Engineer: Which surface does this antibody Fv cover on its target, a bacterial HicA family toxin from a type II toxin-antitoxin system?

The target sequence is: MAEGDTDLLELMRRTRRGWGQSDFDRLYRSFGFREITRPRAPHRVYVHPEFTELRATVGWHRALAKGYATTAVRLIDTLLSRQAEQEREEEKGDST

The starting Fv is: VH: EVQLVESGGGLVQPGGSLRLSCAASEFTFSRYYMSWVRQAPGKGLEWVSVIYRNGVTDYADSVKGRFTISRDSSKNTLYLQMNSLRAEDTAVYYCARVRNSGRFAYWGQGTLVTVSS VL: DIQMTQPPSPLFASVGDRVTITCRASQSIRIALAWYQQKPGKAPKLLIYKAKTLQSGVPSRFSGSGSETEFTLTISSLQPDDFATYYCQQTFNNTLTFGQGTKVEIK

Computed backbone of the complex, before any changes:
């Protein structure tokens, strides 16, 4: 539903190091993911409310940022592909 | 043509409850996001709630915990259950069909909710 | 949340005027912006989405421009039917925030 922060997505695609939890929080929330982190969990968990298979965990260790960025790019690219497919279906139903 | 008709508005006291309905024609709810948007008298538009195609819901912070969006696909009807109503909830409530990019292309004509002592 | 700011209402204009209405976002929203027209007692009508894409059935005198934080709705030659209130809406994230509206009134 949301358009998302595609600029941040492209920055993460080009440079997958140096990102922290707050960067991933901004990214995931801008693409409509919800945080479902349990209390006292050492990591944050994000899930997309419509495409619930799109789920990611982000830890606090910056040394692992490359892995988290790779996952984020993959999940959001998958989300965008699904949304593009829906848009085509809606246009067939709505367009003249 | 796509039609959305809201009903169930009226006068209610603070702390009270009200259920709004939105009847749809010419489309199947499960293929679209559906939303409620409200407008206080003389004020601007405020998004209230959305129900996703898979039935997941989301809410504006101002109504979270008090309002519940739902649907009955067999009746092609959207609902907004409003509890613990406050004076600031006074508004015309619109239901709308939401496109994938978050835009509201189809709107009902609205139903007025007045919360007053 | 992303705040959307429109100029103070009302904006006075005459038939035939070129009218511009601006909308400012509190952060970059790229091109994720929609414009709506609303007349008294009626539901809003979608005019433009993705900053400059004209919705089907909307007259070509309406156009949109801008990106990032600054956006403009332009009516090239105001018609009697165009006296209304105009709202911008960010579609960048799921909070879907509206501007407070700009009312175009007869001069």

Analyst: A largely acidic one: the target's N-terminal stretch from Met1 to Asp7, a loop carrying Pro49 and Glu50, and a helical stretch from Gln83 to Asp94. The heavy chain covers the loop and helix, and both chains meet the N-terminus. Numbering is sequential along each chain, with no antibody scheme. Every structure and effect on binding here is computationally predicted, not measured.

Engineer: With the starting design as the template, what does heavy-chain N100K do?

Analyst: The modelled interaction gets weaker. In CDR-H3, Asn100 rests against target Gln83 and hydrogen-bonds to its backbone and to target Gln86. The lysine mutant cannot be placed reliably, so the loss of those short polar contacts is only a possible explanation.

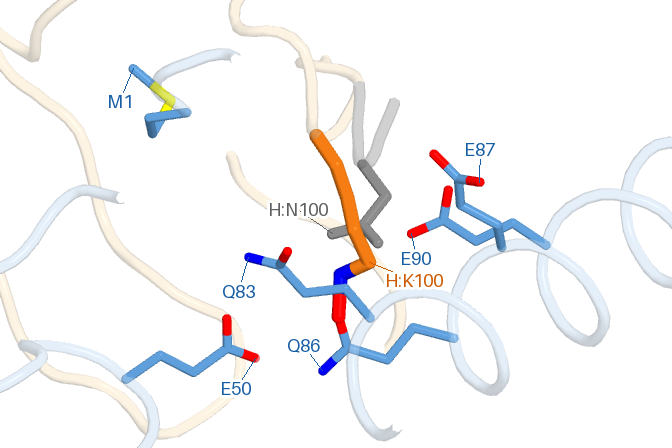
Heavy-chain N100K, with the old side chain gray, the new one orange, and target residues including Gln83, Gln86 and Glu87 blue. Only one of the repeated predictions is pictured each time, with dashes for its possible hydrogen bonds; the text goes by what most predictions agree on, which may be fewer bonds.

Engineer: And heavy-chain R99I/light-chain N94D?

Analyst: This mutant underperforms in silico. Heavy-chain Arg99 forms salt bridges with target Glu90 and Asp94, and light-chain Asn94 hydrogen-bonds to the backbone of target Ala2. No dependable arrangement emerges afterwards. Removing a positive charge and adding a negative one plausibly suits this acidic surface poorly, but neither replacement is tested alone.

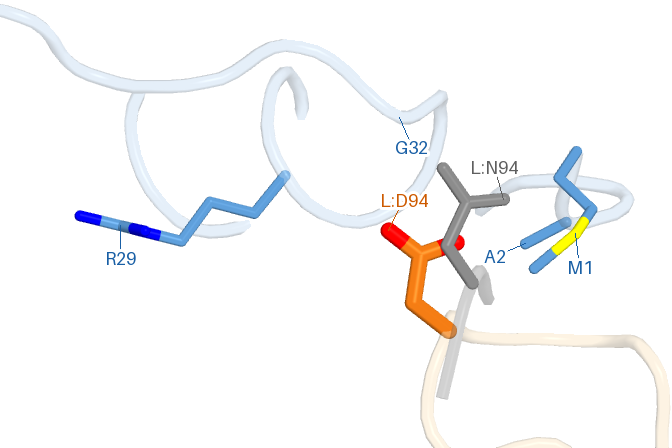
Light-chain N94D with target Met1, Ala2, Arg29 and Gly32.

Engineer: What about light-chain N93Q?

Analyst: The modelled interaction gets stronger, and this mutant becomes the template. In CDR-L3, Asn93 only grazes target Ala2, whereas glutamine, one methylene longer, lies against target Arg29. Light-chain Asn94 gains hydrogen bonds to the backbone of target Met1 and Gly32, and light-chain Glu68 no longer sits near the similarly charged target Asp7. The extra reach may help the loop settle.

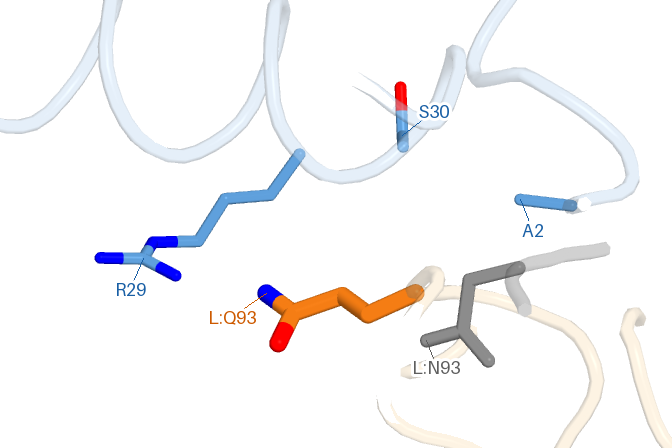
Light-chain N93Q with target Ala2, Arg29 and Ser30.

Engineer: How does heavy-chain Y52L/N100Q fare?

Analyst: It is expected to be a much weaker binder. In the template, Tyr52 of CDR-H2 covers target Pro49 and Glu50, while Asn100 touches target Gln83 and shares a backbone hydrogen bond with target Ala2. The mutant's placement is uncertain. Aromatic rings stack well on proline, so losing one could matter, though the replacements' effects cannot be separated.

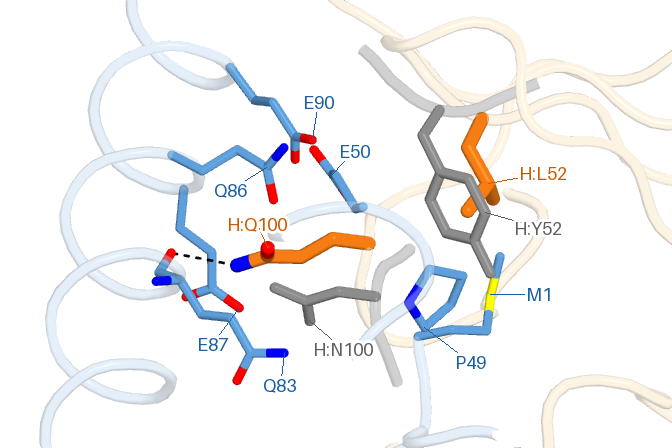
Heavy-chain Y52L/N100Q with target Pro49, Glu50, Gln83 and Gln86.

Engineer: What happens with heavy-chain N54S?

Analyst: It outperforms the template by a wide margin in silico and takes its place. Asn54 in CDR-H2 touches target Glu50 and hydrogen-bonds to its backbone. Serine instead bonds to the backbone of target Pro49, while its own backbone and that of heavy-chain Arg53 bond to target Glu50. Heavy-chain Tyr33 gives up its hydrogen bond to that glutamate. A smaller side chain probably lets the loop's backbone cradle the acid more closely.

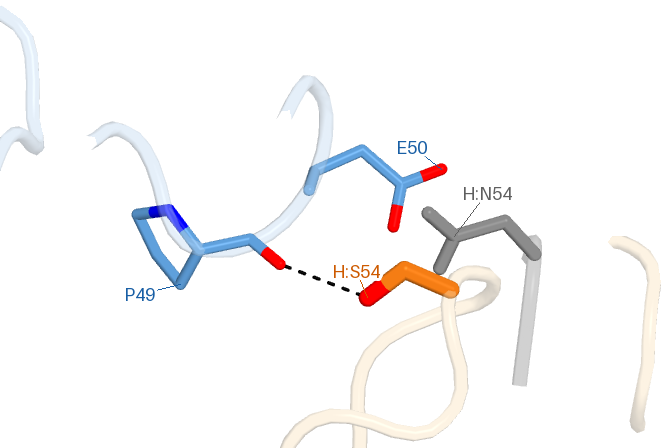
Heavy-chain N54S with target Pro49 and Glu50.

Engineer: And heavy-chain Y32L?

Analyst: The modelled interaction weakens. Tyr32 in CDR-H1 leans on target Glu90 and hydrogen-bonds to target Asp94. Leucine, shorter and lacking a hydroxyl, makes no lasting contact, and neighbouring Tyr33 loses touch with target Met1. Reaching the helix seems to need tyrosine's length or polar tip.

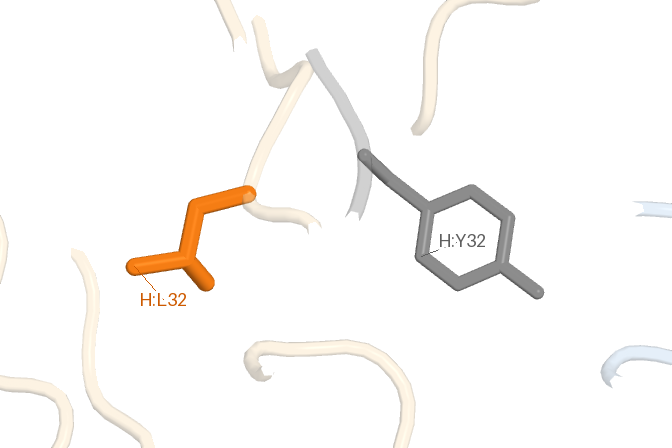
Heavy-chain Y32L, with the old binder laid onto the new pose and no target residue close enough to draw.

Engineer: What does light-chain F92W do?

Analyst: It underperforms in silico. Phe92 in CDR-L3 sits against target Asp5, Arg26 and Ser30, while tryptophan meets only target Gly4 and Asp5. Heavy-chain Arg99 gains helix contacts, but heavy-chain Val50 and Val98 lose target Met1. The larger ring may shift how the whole Fv sits.

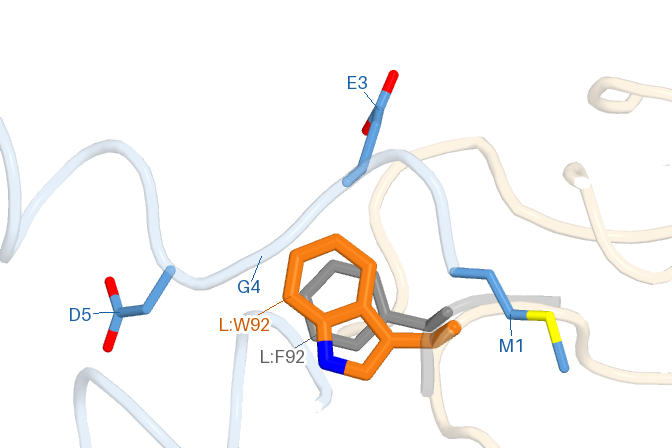
Light-chain F92W with target Glu3, Gly4 and Asp5, the old binder laid onto the new pose.

Engineer: How about light-chain Q93D?

Analyst: The modelled interaction is essentially unchanged, and the template keeps glutamine. In this template Gln93 only brushes target Met1, Ala2 and Arg29, and aspartate is similarly peripheral, forming no salt bridge with that arginine. Light-chain Arg30 loses its bridge to target Asp5 without evident net cost.

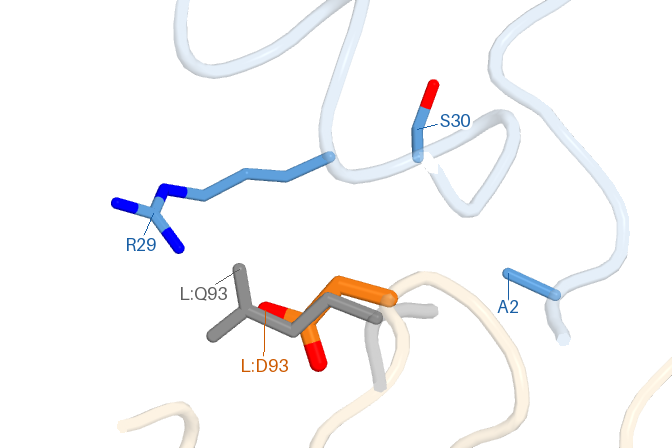
Light-chain Q93D with target Ala2, Arg29 and Ser30.

Engineer: And heavy-chain Y33N?

Analyst: This mutant is expected to be a weaker binder. Tyr33 in CDR-H1 touches target Met1, Glu50 and Gln86, linking the N-terminus, loop and helix. Asparagine offers just a hydrogen bond to target Glu50, and heavy-chain Arg53 loses its salt bridge to target Glu89. New bridges from CDR-H3 to target Glu87 apparently cannot make up for the missing ring.

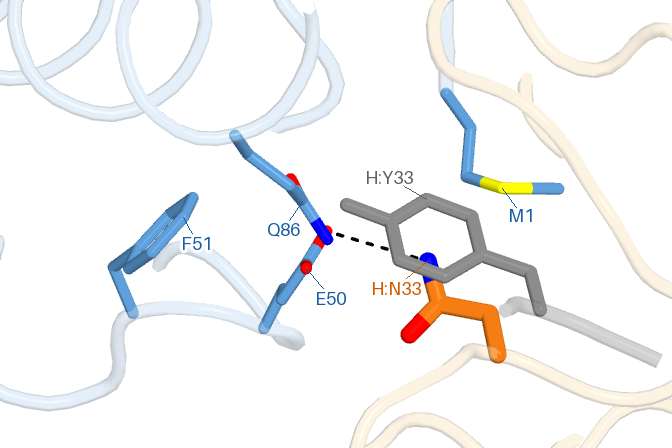
Heavy-chain Y33N with target Met1, Glu50, Phe51 and Gln86.

Engineer: What comes of heavy-chain S54N/light-chain R30Y?

Analyst: The modelled interaction gets weaker. Restoring heavy-chain Asn54 removes the bonds from the CDR-H2 backbone to target Glu50. In CDR-L1, tyrosine trades Arg30's salt bridges with target Asp5 and Asp7 for hydrogen bonds to target Thr6 and Asp7. Given the earlier comparison at position 54, the reversion could account for the decline, so the tyrosine need not be harmful.

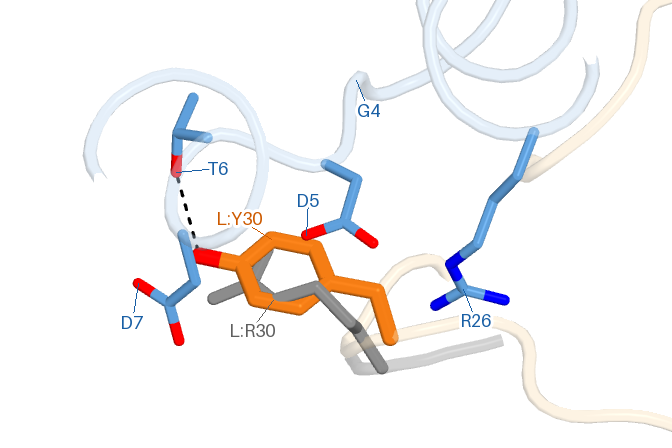
Light-chain R30Y with target Gly4, Asp5, Thr6 and Asp7.

Engineer: What about light-chain S28T/T91A?

Analyst: The pair underperforms in silico. The backbone of Ser28 in CDR-L1 hydrogen-bonds to target Arg26, whereas threonine there holds no consistent contact. In CDR-L3, Ala91 keeps the backbone bond to target Glu3 but loses Thr91's packing against it. Either loss could contribute, as could the rearranged contacts of CDR-H3.

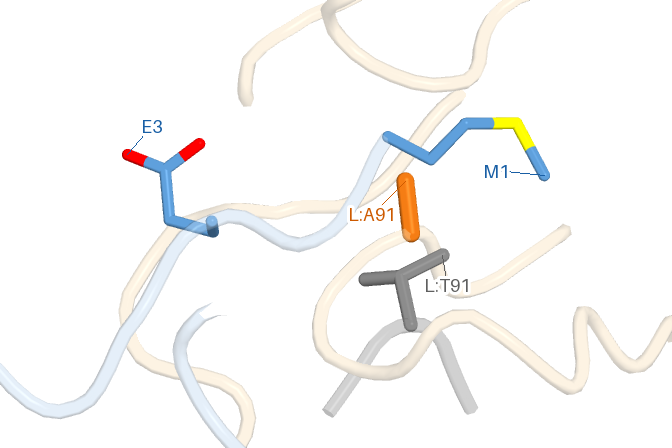
Light-chain T91A with target Met1 and Glu3.

Engineer: And heavy-chain S54W?

Analyst: The modelled interaction gets far weaker. Ser54 fits closely against target Pro49 and Glu50, and with tryptophan no trustworthy complex emerges. Since serine also does better than asparagine, a reasonable inference is that this turn has little room to spare.

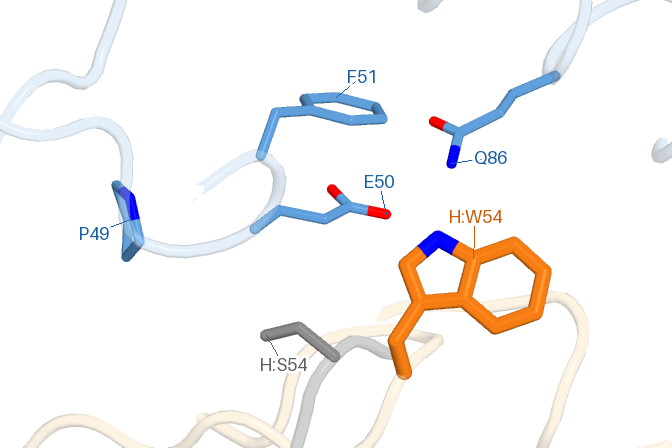
Heavy-chain S54W with target Pro49, Glu50, Phe51 and Gln86.

Engineer: How does heavy-chain N100H/light-chain K50R fare?

Analyst: It is expected to be a much stronger binder, and both replacements enter the template. Heavy-chain His100 keeps asparagine's backbone bond to target Ala2 and contact with target Gln83. It swaps a hydrogen bond to target Gln86 for packing, and adds packing and a backbone hydrogen bond to target Glu90. In CDR-L2, Lys50 merely touches target Glu3, while arginine's broad charged group forms salt bridges with target Glu3 and Glu87. Both new residues thus link the N-terminus to the helix, a plausible source of the gain, though their shares are unknown.

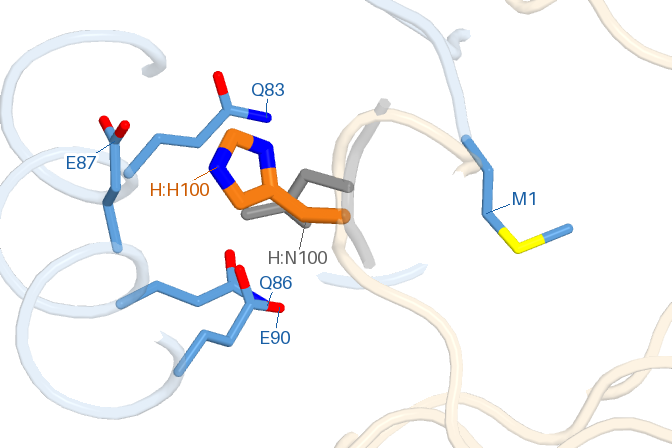
Heavy-chain N100H with target Gln83, Gln86, Glu87 and Glu90.

Engineer: What happens with heavy-chain Y33W/S101G?

Analyst: It underperforms badly in silico. Trp33 still touches target Met1 and hydrogen-bonds to target Glu50, but loses tyrosine's packing and hydrogen bond with target Gln86. Gly101 in CDR-H3 exchanges serine's contact with target Glu3 for a backbone bond to target Met1. Heavy-chain Val50 and Tyr52 also lose that methionine. Crowding by tryptophan, a looser loop from glycine, or both may be responsible.

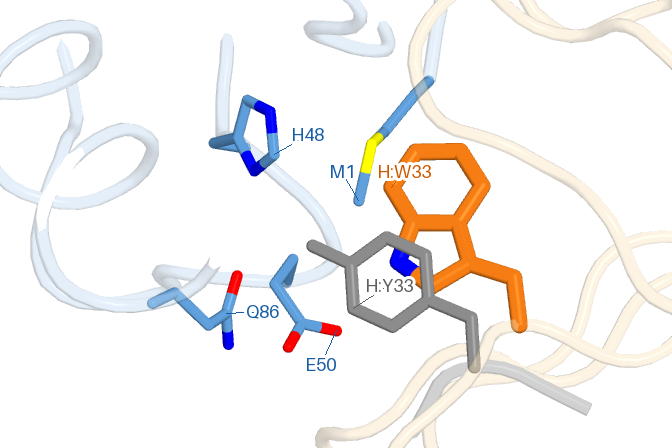
Heavy-chain Y33W with target Met1, His48, Glu50 and Gln86.

Engineer: And light-chain T91Y?

Analyst: The modelled interaction becomes much weaker. Tyrosine retains threonine's backbone bond to target Glu3 and adds packing there. Heavy-chain His100 loses its packing with target Gln86, as does light-chain Arg30 with target Asp7, but other contacts appear. These changes do not explain so large a drop.

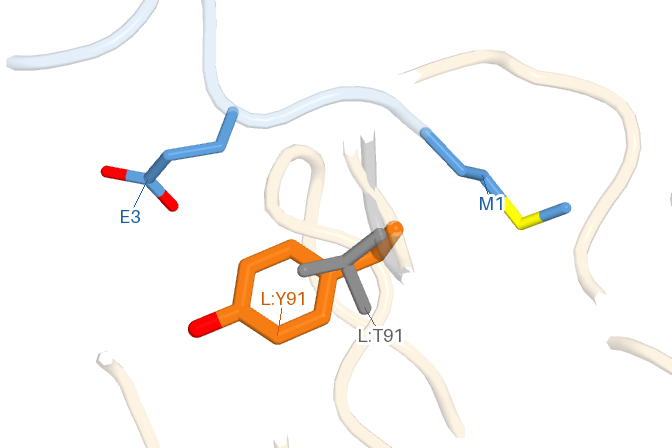
Light-chain T91Y with target Met1 and Glu3.

Engineer: What does heavy-chain S101W do?

Analyst: A far weaker binder is expected. Serine and tryptophan both lie against target Glu3, but in the mutant, adjacent His100 loses its backbone bond to target Ala2 and its packing with target Gln86, while gaining contact with target Glu87. The bulky ring may push CDR-H3 out of position.

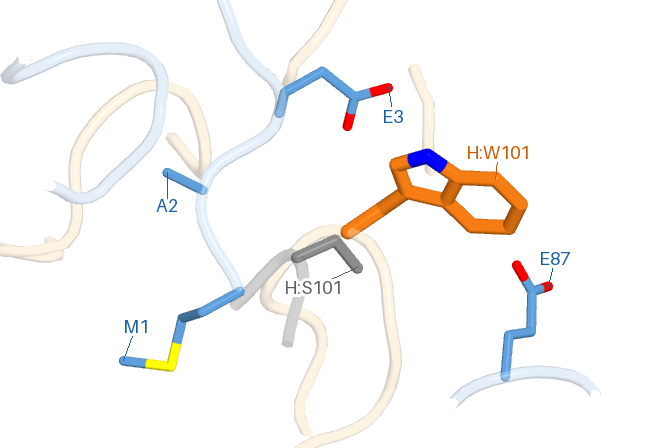
Heavy-chain S101W with target Met1, Ala2, Glu3 and Glu87.

Engineer: How about heavy-chain Y33F?

Analyst: It underperforms in silico. Phenylalanine preserves the ring's contacts with target Met1 and Glu50, but neither touches nor hydrogen-bonds to target Gln86. Heavy-chain His100 loses that glutamine too, and heavy-chain Arg53 loses its bridge to target Glu89. Only a hydroxyl is removed, which suggests that it helps secure the helix.

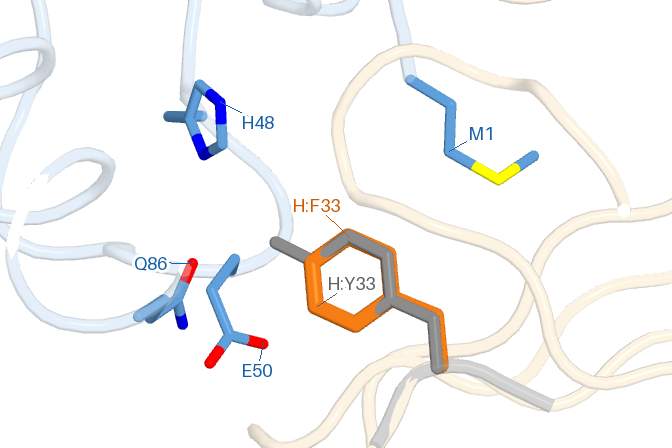
Heavy-chain Y33F with target Met1, His48, Glu50 and Gln86.

Engineer: Which design comes out best overall?

Analyst: The one carrying heavy-chain N54S/N100H and light-chain K50R/N93Q. Its interface is confidently modelled, and it is expected to be a much stronger binder than the starting Fv.

Its sequence is: VH: EVQLVESGGGLVQPGGSLRLSCAASEFTFSRYYMSWVRQAPGKGLEWVSVIYRSGVTDYADSVKGRFTISRDSSKNTLYLQMNSLRAEDTAVYYCARVRHSGRFAYWGQGTLVTVSS VL: DIQMTQPPSPLFASVGDRVTITCRASQSIRIALAWYQQKPGKAPKLLIYRAKTLQSGVPSRFSGSGSETEFTLTISSLQPDDFATYYCQQTFQNTLTFGQGTKVEIK

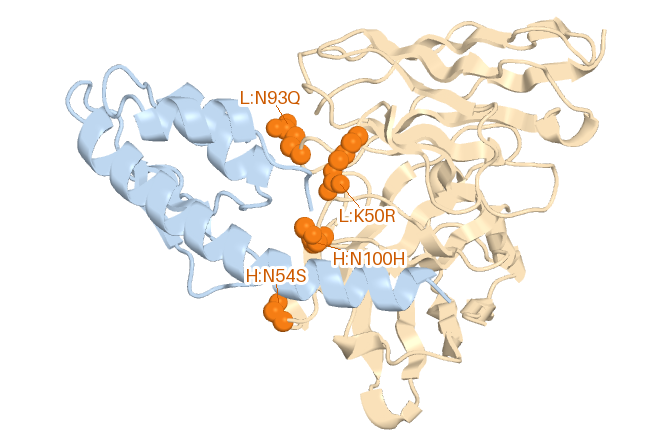
The whole final complex, with the target pale blue, the binder pale orange, and side chains that differ from the start as orange spheres.

Engineer: So what does this target want from a binder?

Analyst: The predictions favor holding its N-terminus, loop and helix together. Heavy-chain Tyr33 reaches all of them, apparently needing both ring and hydroxyl, and joins heavy-chain Val50, Tyr52 and Val98 and light-chain Leu96 around target Met1. A small polar serine suits heavy-chain position 54 beside target Glu50. Tyrosine is preferred at heavy-chain 32 and phenylalanine at light-chain 92, while light-chain 93 accepts glutamine or aspartate.

They also favor well-placed positive charge: heavy-chain Arg31, Arg53, Arg97 and Arg99 and light-chain Arg30 and Arg50 all pair with target acids, with the gain from Arg50 seen only alongside heavy-chain His100. Charge alone seems insufficient, given the result for lysine at heavy-chain 100.

The predictions argue against bulky rings at heavy-chain 54 and 101 or light-chain 91, against enlarging light-chain Phe92, and against trimming the CDR-H1 tyrosines. A replacement that keeps its own contacts can still cost its neighbours theirs.